Client: Which surface of the target does this antibody Fv cover?

Consultant: The target is a DUF1805 domain-containing protein from Anaeramoeba flamelloides. The Fv covers its N-terminal segment, the strand and loop that follow, and neighboring helices with both acidic and hydrophobic side chains. Nothing here is measured: all structures and effects on binding are a model's predictions.

Client: These are the sequences, numbered sequentially along each chain.

Target: MSIKKYVYEKIDLKLPLLIIKAKNGLLGCGYLNIETFNKTGESCAIVSGVSTHESMFEALVKFVSKAAQEKGVEKGMTGLEALELMNL

Starting Fv: VH: QVQLVQSGAEVKKPGSSVKVSCKASGYTFPTFIIHWVRQAPGQGLEWMGVIIAGAGLTDYNQRFKGRVTITADESTSTAYMELSSLRSEDTAVYYCARVDDDTGGLYYWGQGTLVTVSS VL: DIVMTQTPLSLSVTPGQPASISCRSSRSLSKNDRNTDLHWYLQKPGQSPQLLIYKVSNRAIGVPDRFSGSGSGTDFTLKISRVEAEDVGVYYCSQVEEFRFTFGQGTKLEIK

Predicted structure:
């Protein structure tokens, strides 16, 4: 219902570092390294080529952490689909 | 290429509702995001709200809270803005628009829909 | 909510002369200037708005180099180095924060 069920983080670097946090995982941008999240055991999906949180919802997932895979997150799904799975 | 085509002009009585449509094309994914912006005659642009279609996620300008409902039909790639309890000051051109990721701005605009509210 | 305030609201310019439009936000738009979501739109008579300048100083595709944007913090400026007849219309600054756009009141540019 509300877009505010997710938490939005932005760090202004040369390009924006963008994160959308769900209840049980996060969608990150190309600044993030998926192997770090595999090391921590966190659920993470990564999209690339995005400059806004808005575009992250439409972008296709490029990398998926092991914990996110266990929630059904897969490469090639939209950022929105990944977030919804990680918000269960 | 993204293209936004809106429904035609409408004349409404005070207290009624209006539902404006915005058909998006050039989209290949099930998720699309549409903003609504209105412009009263001789006045400026006023953001009304946004929808992320796939999950029906919305946010609204609090000035319209309770009167604006934004919906989408994914099967037709169409977004809708419904404004209820119409008043004469709701007479405006209503635009749908979409952000371009490279710029972060509203790059794609529909042609606008004039809604006239008169007694 | 952030309030965007434009000055002047109306501007009458002789062709070939410069024009300058100010936009002020009620609070700072970014901690640094690199990713400030301050945009300018031009609405020509009878048309939908079009993106003119994005992220303070970047021209949208097809926008002539006589248009420039600058500013930081709360104070932003759109400049036209030499106004032409095709520049007639209303100019809006805007910001976006977490999907929410707010616009300045607009500046109507006319040719004398």
């Amino acid at each position: 219902m509300s877009i505010k069920k997710y938490v939005y983080e932005k760090i202004d670097l040369k390009l924006p570092l963008l994160i959308i946090k769900a209840k049980n995982g996060l969608l990150g941008c190309g600044y993030l390294n998926i192997e770090t999240f595999n090391k921590t055991g966190e659920s993470c999906a990564i999209v690339s080529g995005v400059s806004t949180h808005e575009s992250m919802f439409e972008a296709l997932v490029k990398f998926v952490s092991k914990a996110a895979q266990e929630k059904g997150v897969e490469k090639g799904m939209t950022g929105l689909e990944a977030l919804e799975l990680m918000n269960l | 290429q993204v293209q936004l085509v809106q429904s035609g002009a409408e004349v409404k009585k005070p207290g009624s509702s209006v539902k404006v449509s915005c058909k998006a094309s050039g989209y290949t994914f099930p998720t699309f995001i549409i903003h609504w912006v209105r412009q009263a005659p001789g006045q400026g642009l006023e953001w009304m709200g946004v929808i992320i279609a796939g999950a029906g996620l919305t946010d609204y300008n609090q000035r319209f809270k309770g009167r604006v409902t934004i919906t989408a039909d994914e099967s037709t790639s169409t977004a809708y803005m419904e404004l209820s309890s119409l008043r004469s000051e709701d007479t405006a051109v209503y635009y749908c628009a979409r952000v371009d990721d490279d710029t972060g701005g509203l790059y794609y605009w529909g042609q606008g829909t004039l809604v006239t509210v008169s007694s | 909510d952030i309030v965007m305030t434009q000055t002047p609201l109306s501007l009458s310019v002789t062709p070939g002369q410069p024009a300058s439009i100010s936009c002020r936000s009620s609070r700072s738009l970014s901690k640094n200037d690199r990713n400030t979501d301050l945009h300018w739109y031009l609405q020509k008579p009878g048309q939908s708005p079009q993106l003119l300048i994005y992220k303070v100083s970047n021209r949208a595709i097809g926008v002539p180099d006589r248009f420039s944007g600058s500013g930081s913090g709360t104070d932003f400026t759109l400049k036209i180095s030499r106004v032409e007849a095709e520049d007639v219309g209303v100019y809006y600054c805007s910001q976006v924060e977490e999907f929410r756009f707010t616009f300045g009141q607009g500046t109507k540019l006319e040719i004398k």

What does heavy-chain Y27D/I33Q/G56L do?

Consultant: The calculation strongly disfavors it. In the starting heavy chain, I33 rests against target E54 and E58, G56 grazes target M1, and Y27 has no stable contact. The variant cannot be placed reliably on the target. Losing the isoleucine's packing is a plausible cause, but no mutation is isolated.

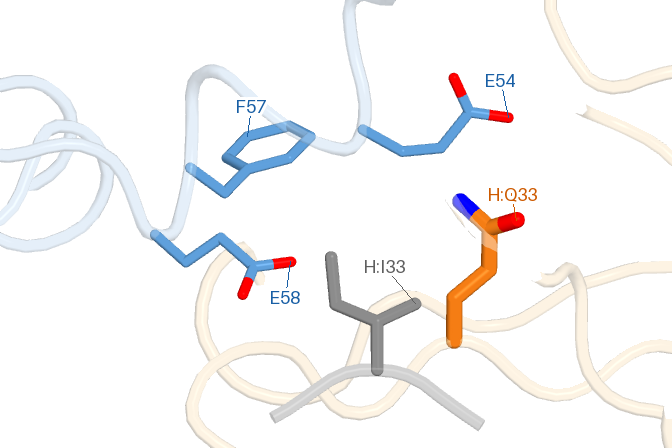
Heavy-chain I33Q near target E54, F57 and E58, with the old side chain gray, the new one orange and target residues blue. These views use one predicted model apiece and draw its polar contacts as dashes; some don't hold up in repeat predictions, and the text doesn't count them.

Client: And heavy-chain V99W with light-chain F99K?

Consultant: This is also heavily disfavored. Heavy-chain V99 lies against target E54, while light-chain F99 nestles among target I3, Y8, H53, E54 and F57. No dependable binding geometry emerges afterward. Lysine probably suits that largely hydrophobic patch poorly, and tryptophan may be too bulky.

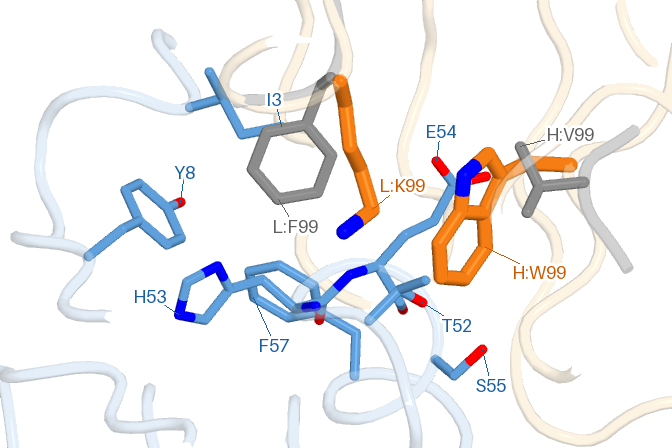
Light-chain F99K and heavy-chain V99W, overlaid on the earlier pose, near target I3, Y8, E54 and F57.

Client: What about heavy-chain F32H with light-chain K55R?

Consultant: The calculation is indifferent. The arginine hydrogen-bonds to target S51, which the lysine only brushed, while the histidine gives up a faint contact with target E58. The added bonds bring no net predicted gain.

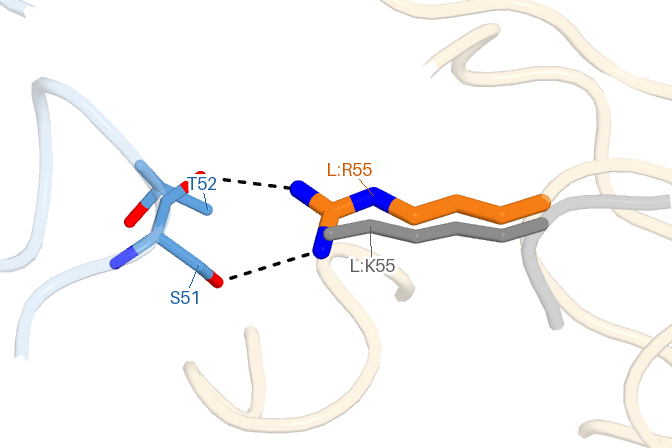
Light-chain K55R beside target S51 and T52.

Client: Light-chain N32S alone?

Consultant: It is neither favored nor disfavored. Asparagine hydrogen-bonds to the backbone of target D12, whereas serine merely skims target L13, so that bond seems dispensable here.

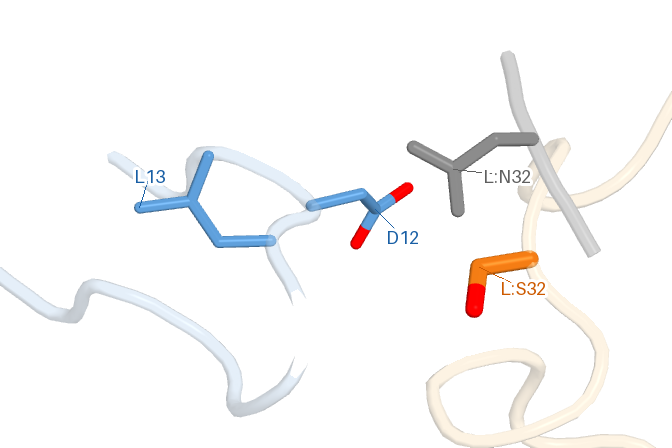
Light-chain N32S beside target D12 and L13.

Client: How does light-chain S30H/F99H fare?

Consultant: It is disfavored by a wide margin. H30 keeps serine's hydrogen bond to target D12 and adds packing on target K10 and D12. H99 retains most of phenylalanine's neighbors but loses target H53. A smaller, more polar ring may serve that patch badly, though either mutation could be responsible.

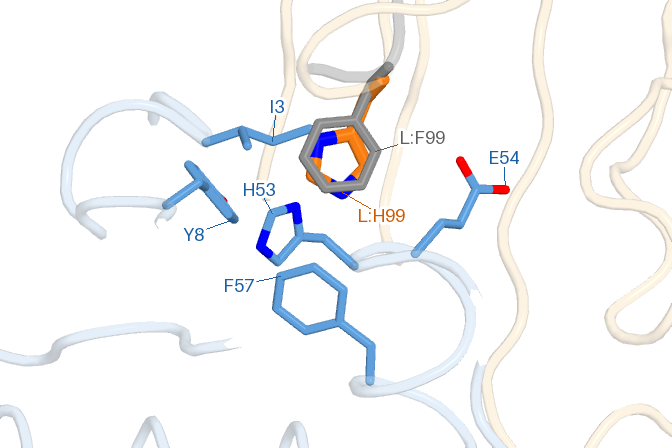
Light-chain F99H among target I3, Y8, H53, E54 and F57.

Client: And heavy-chain P30R/D101N with light-chain N35Q?

Consultant: The calculation favors it, and it replaces the starting design as the current lead. Where proline had no lasting contact, heavy-chain R30 reaches target G76 and T78 and forms a salt bridge with E81. Heavy-chain N101 keeps the hydrogen bond to target S55 and adds one to the G49 backbone. Light-chain Q35 shifts from target K10, D12 and L13 to K14, L15 and P16. Adding a positive charge and removing a negative one may suit the acidic helices, but the credit belongs to the set.

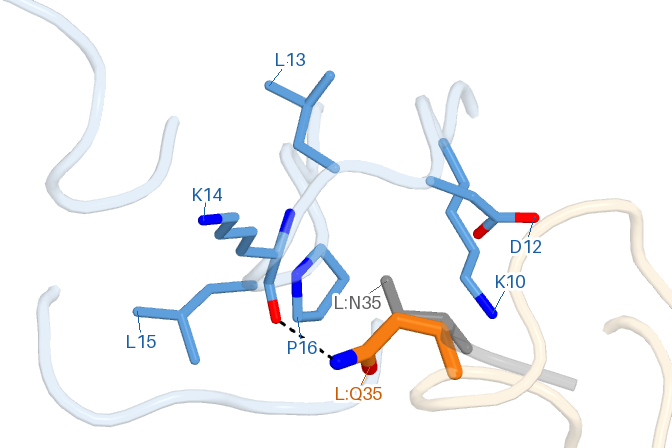
Light-chain N35Q along target K10 and D12 through P16.

Client: On that lead, what about heavy-chain Y27R with light-chain N32D?

Consultant: That pair is disfavored. Heavy-chain position 27 has no steady partner either way. Light-chain N32 hydrogen-bonds to the backbone of target D12 and L13, while aspartate hardly engages the loop, perhaps because D12 repels it.

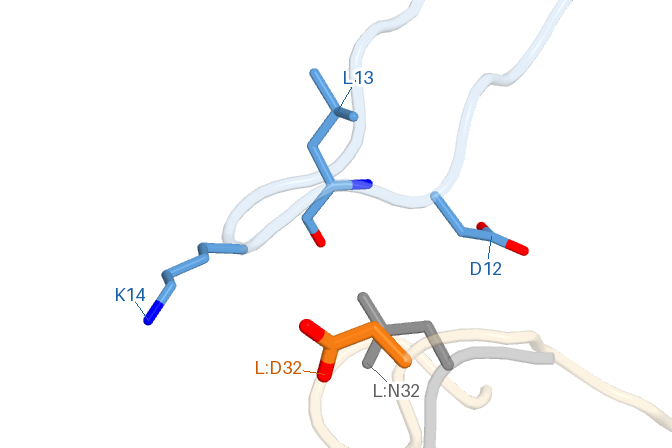
Light-chain N32D beside target D12, L13 and K14.

Client: Heavy-chain G54L/L57F with light-chain S30L?

Consultant: The calculation disfavors this sharply. In the current lead, heavy-chain L57 fits against target M1, I3, K5 and Y6, heavy-chain G54 grazes target L80, and light-chain S30 hydrogen-bonds to target D12. The variant's placement is too uncertain to assign contacts; crowding in CDR-H2 is one possible cause.

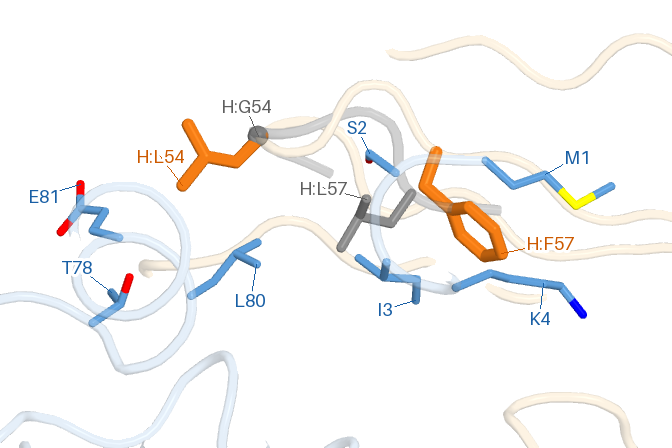
Heavy-chain G54L/L57F near target M1, I3, L80 and E81.

Client: What happens with heavy-chain L57V/R98K?

Consultant: It comes out disfavored. K98 preserves arginine's salt bridge to target E58, but V57 keeps only target I3 among leucine's partners, suggesting that it is too short. Light-chain Q35 also loses its hold on target K14 through P16.

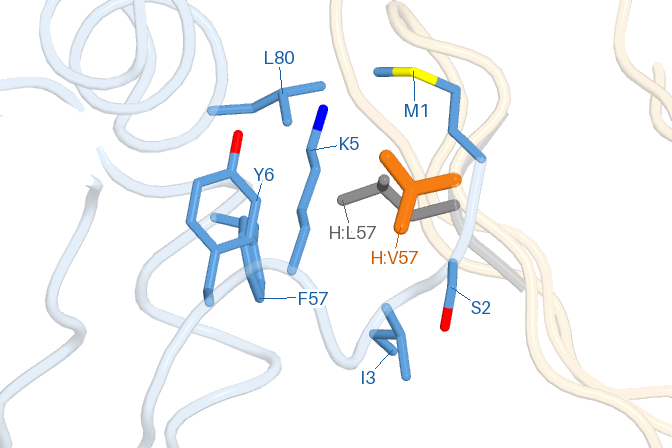
Heavy-chain L57V near target M1, I3, K5 and Y6.

Client: And heavy-chain I33F/I52F?

Consultant: It is strongly disfavored. Position 33 trades target E58 for I3 and F57, and position 52 trades target I3 for L80. Heavy-chain R98 loses its salt bridge, and heavy-chain L57 loses target K5 and Y6. The two rings together may displace their neighbors.

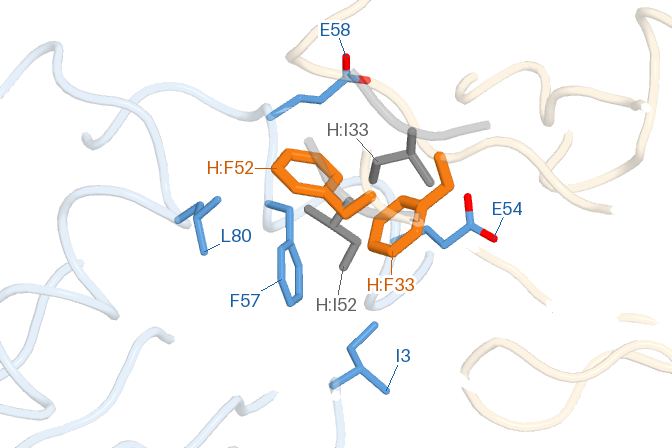
Heavy-chain I33F/I52F near target I3, E54, F57, E58 and L80.

Client: How about heavy-chain T31I/L57N with light-chain K55V?

Consultant: Again the calculation heavily disfavors the variant. Beforehand, heavy-chain T31 sits against target E58 and L80, heavy-chain L57 covers the target's N-terminal segment, and light-chain K55 brushes target S51. Afterward, there is no trustworthy arrangement to inspect. Replacing the leucine with a polar residue is a reasonable suspect.

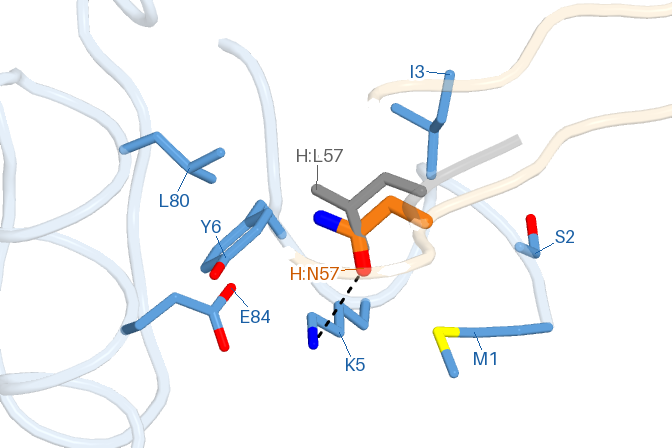
Heavy-chain L57N near target M1, I3, K5 and Y6.

Client: Light-chain N32Y alone?

Consultant: This mutation is favored and joins the current lead. Tyrosine gives up asparagine's hydrogen bonds to the target backbone and lies along target D12, L13 and K14, while light-chain Q35 gains a bond to the L13 backbone. The broad ring probably covers the loop in a way that serine and aspartate cannot.

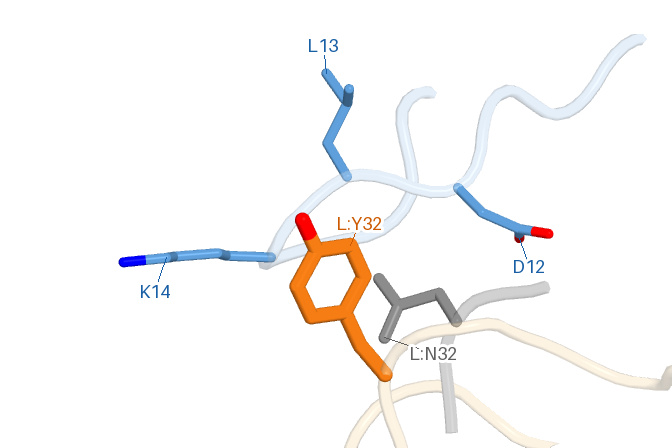
Light-chain N32Y beside target D12, L13 and K14.

Client: What about heavy-chain A55G with light-chain Y32N/Q35N?

Consultant: The calculation has no real preference. Glycine loosens alanine's contact with target E84. In the light chain, N32 swaps ring packing for a bond to the target D12 backbone, and N35 keeps only target P16. The contacts don't explain why giving up the tyrosine costs nothing in this combination. The current lead stays.

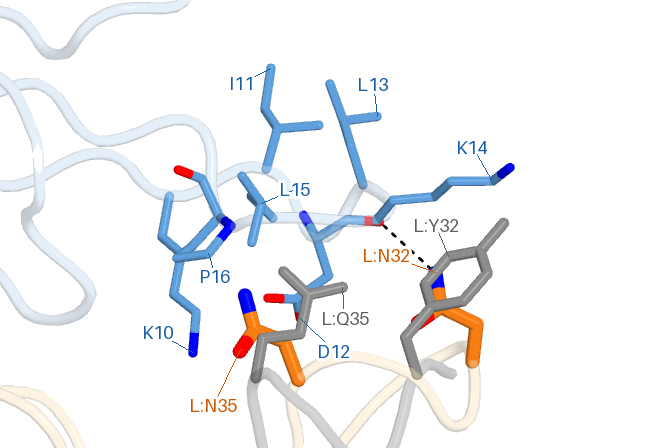
Light-chain Y32N/Q35N along target K10 through P16.

Client: Heavy-chain I52Y/L57E?

Consultant: It is disfavored by a large margin. Y52 keeps target F57 but loses I3 and L80. E57 leaves target M1 and hydrogen-bonds to K5, Y6 and Y8. Heavy-chain D59 and light-chain F99 also lose target I3, so the new polar bonds apparently cannot make up for the lost packing.

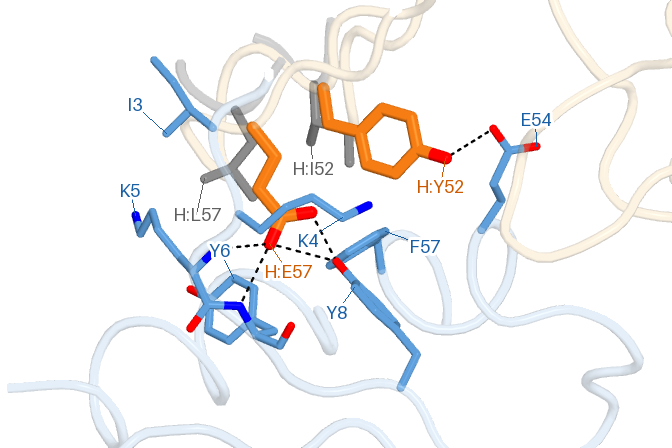
Heavy-chain I52Y/L57E near target I3, K5, Y6, Y8 and F57.

Client: And heavy-chain R30P/T58I with light-chain Y32S?

Consultant: The calculation strongly disfavors them. Heavy-chain R30 in this lead hydrogen-bonds to target E58 and touches L60 and T78; proline only rests on E58. Heavy-chain I58 keeps the backbone pairing with target M1 and I3 but lacks threonine's side-chain bond to M1. Light-chain S32 scarcely reaches the loop that tyrosine covered. These losses may add up.

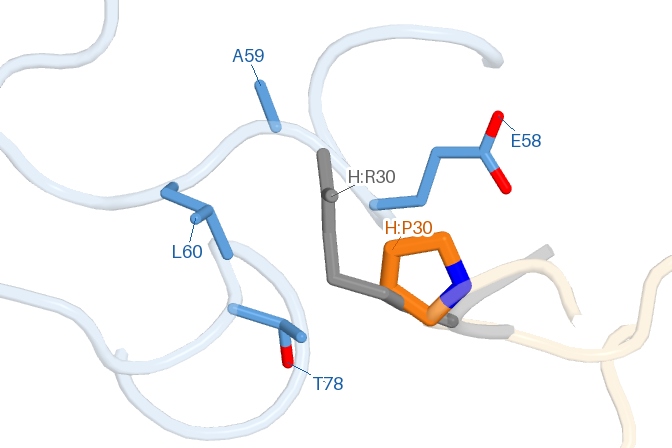
Heavy-chain R30P near target E58, L60 and T78.

Client: What does light-chain S30I/Q35M do?

Consultant: That variant is disfavored. I30 loses serine's marginal contact with target D12. M35 still touches target P16, but glutamine's packing on D12 and bonds to K10 and L13 are gone. The loop's exposed backbone may prefer a polar partner.

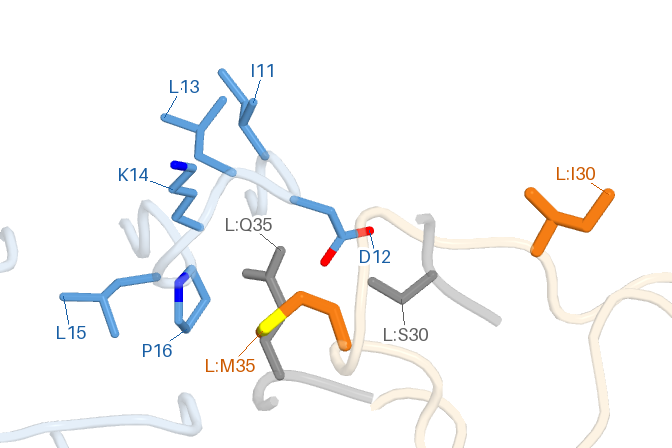
Light-chain S30I/Q35M along target I11 through P16.

Client: Heavy-chain F29L with light-chain S30Q?

Consultant: The calculation disfavors this too. Heavy-chain F29 leans on target E58 and light-chain S30 grazes target D12, while neither replacement holds a contact. Heavy-chain R30 also moves from target E58 to E81, so the cause is hard to locate.

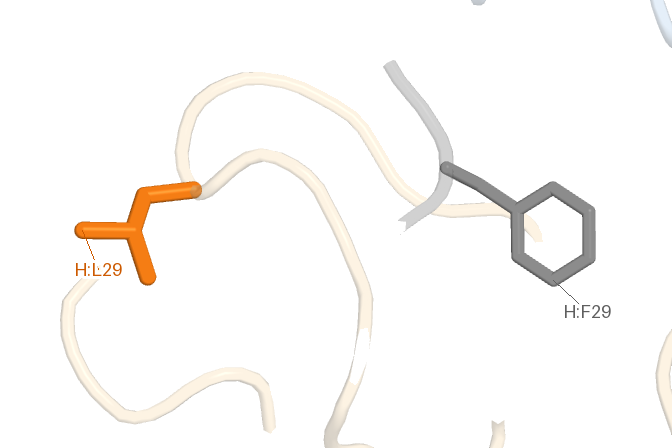
Heavy-chain F29L, with the old binder overlaid on the new pose and no target residue close enough to draw.

Client: And heavy-chain I52L/A55G?

Consultant: The pair is favored and carried forward. L52 keeps target F57 and L80 while releasing I3, and G55 only brushes target E84, where alanine packed. Heavy-chain R30 leaves target E58 for a salt bridge with E84, and heavy-chain T31 and F32 gain packing on target T78 and E58, respectively. The mutations may let CDR-H1 settle differently, though neither is isolated.

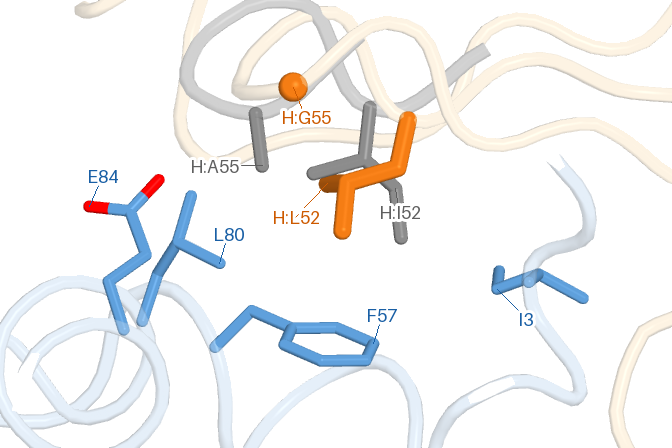
Heavy-chain I52L/A55G near target I3, F57, L80 and E84.

Client: Which design is best overall?

Consultant: The one with heavy-chain P30R/I52L/A55G/D101N and light-chain N32Y/N35Q. The calculation greatly favors it over the start, and its interface is predicted with confidence.

Its sequence is: VH: QVQLVQSGAEVKKPGSSVKVSCKASGYTFRTFIIHWVRQAPGQGLEWMGVILAGGGLTDYNQRFKGRVTITADESTSTAYMELSSLRSEDTAVYYCARVDNDTGGLYYWGQGTLVTVSS VL: DIVMTQTPLSLSVTPGQPASISCRSSRSLSKYDRQTDLHWYLQKPGQSPQLLIYKVSNRAIGVPDRFSGSGSGTDFTLKISRVEAEDVGVYYCSQVEEFRFTFGQGTKLEIK

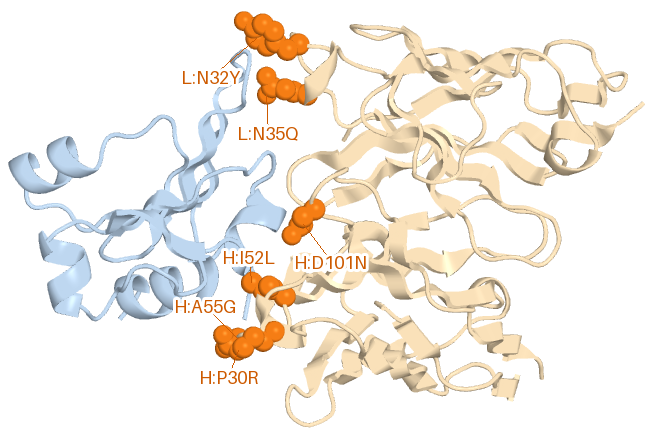
The whole final complex, with the target pale blue, the binder pale orange and side chains that differ from the start as orange spheres.

Client: So what does this target want from a binder?

Consultant: The predictions favor a hydrophobic center: light-chain F99 among target I3, Y8 and F57, heavy-chain L57 along the target's N-terminal segment, and a medium-sized aliphatic residue at heavy-chain 52 against target F57 and L80. Heavy-chain T58 pairs with the backbone of target M1 and I3, while heavy-chain I33, H35 and V99 surround target E54.

Around that center, they favor heavy-chain R30 and neutral N101 near the acidic helices, with glycine at heavy-chain 55, although each arrives with other mutations. Along the target's D12 to P16 loop, they favor tyrosine at light-chain 32, whose advantage seems to depend on context, and an amide at light-chain 35.

They disfavor variants that put polar residues at light-chain 99, replace heavy-chain L57, or bring aromatic rings into heavy-chain 33, 52 or 99. Those warnings all come from combined mutations, but they suggest preserving the central packing before seeking extra hydrogen bonds.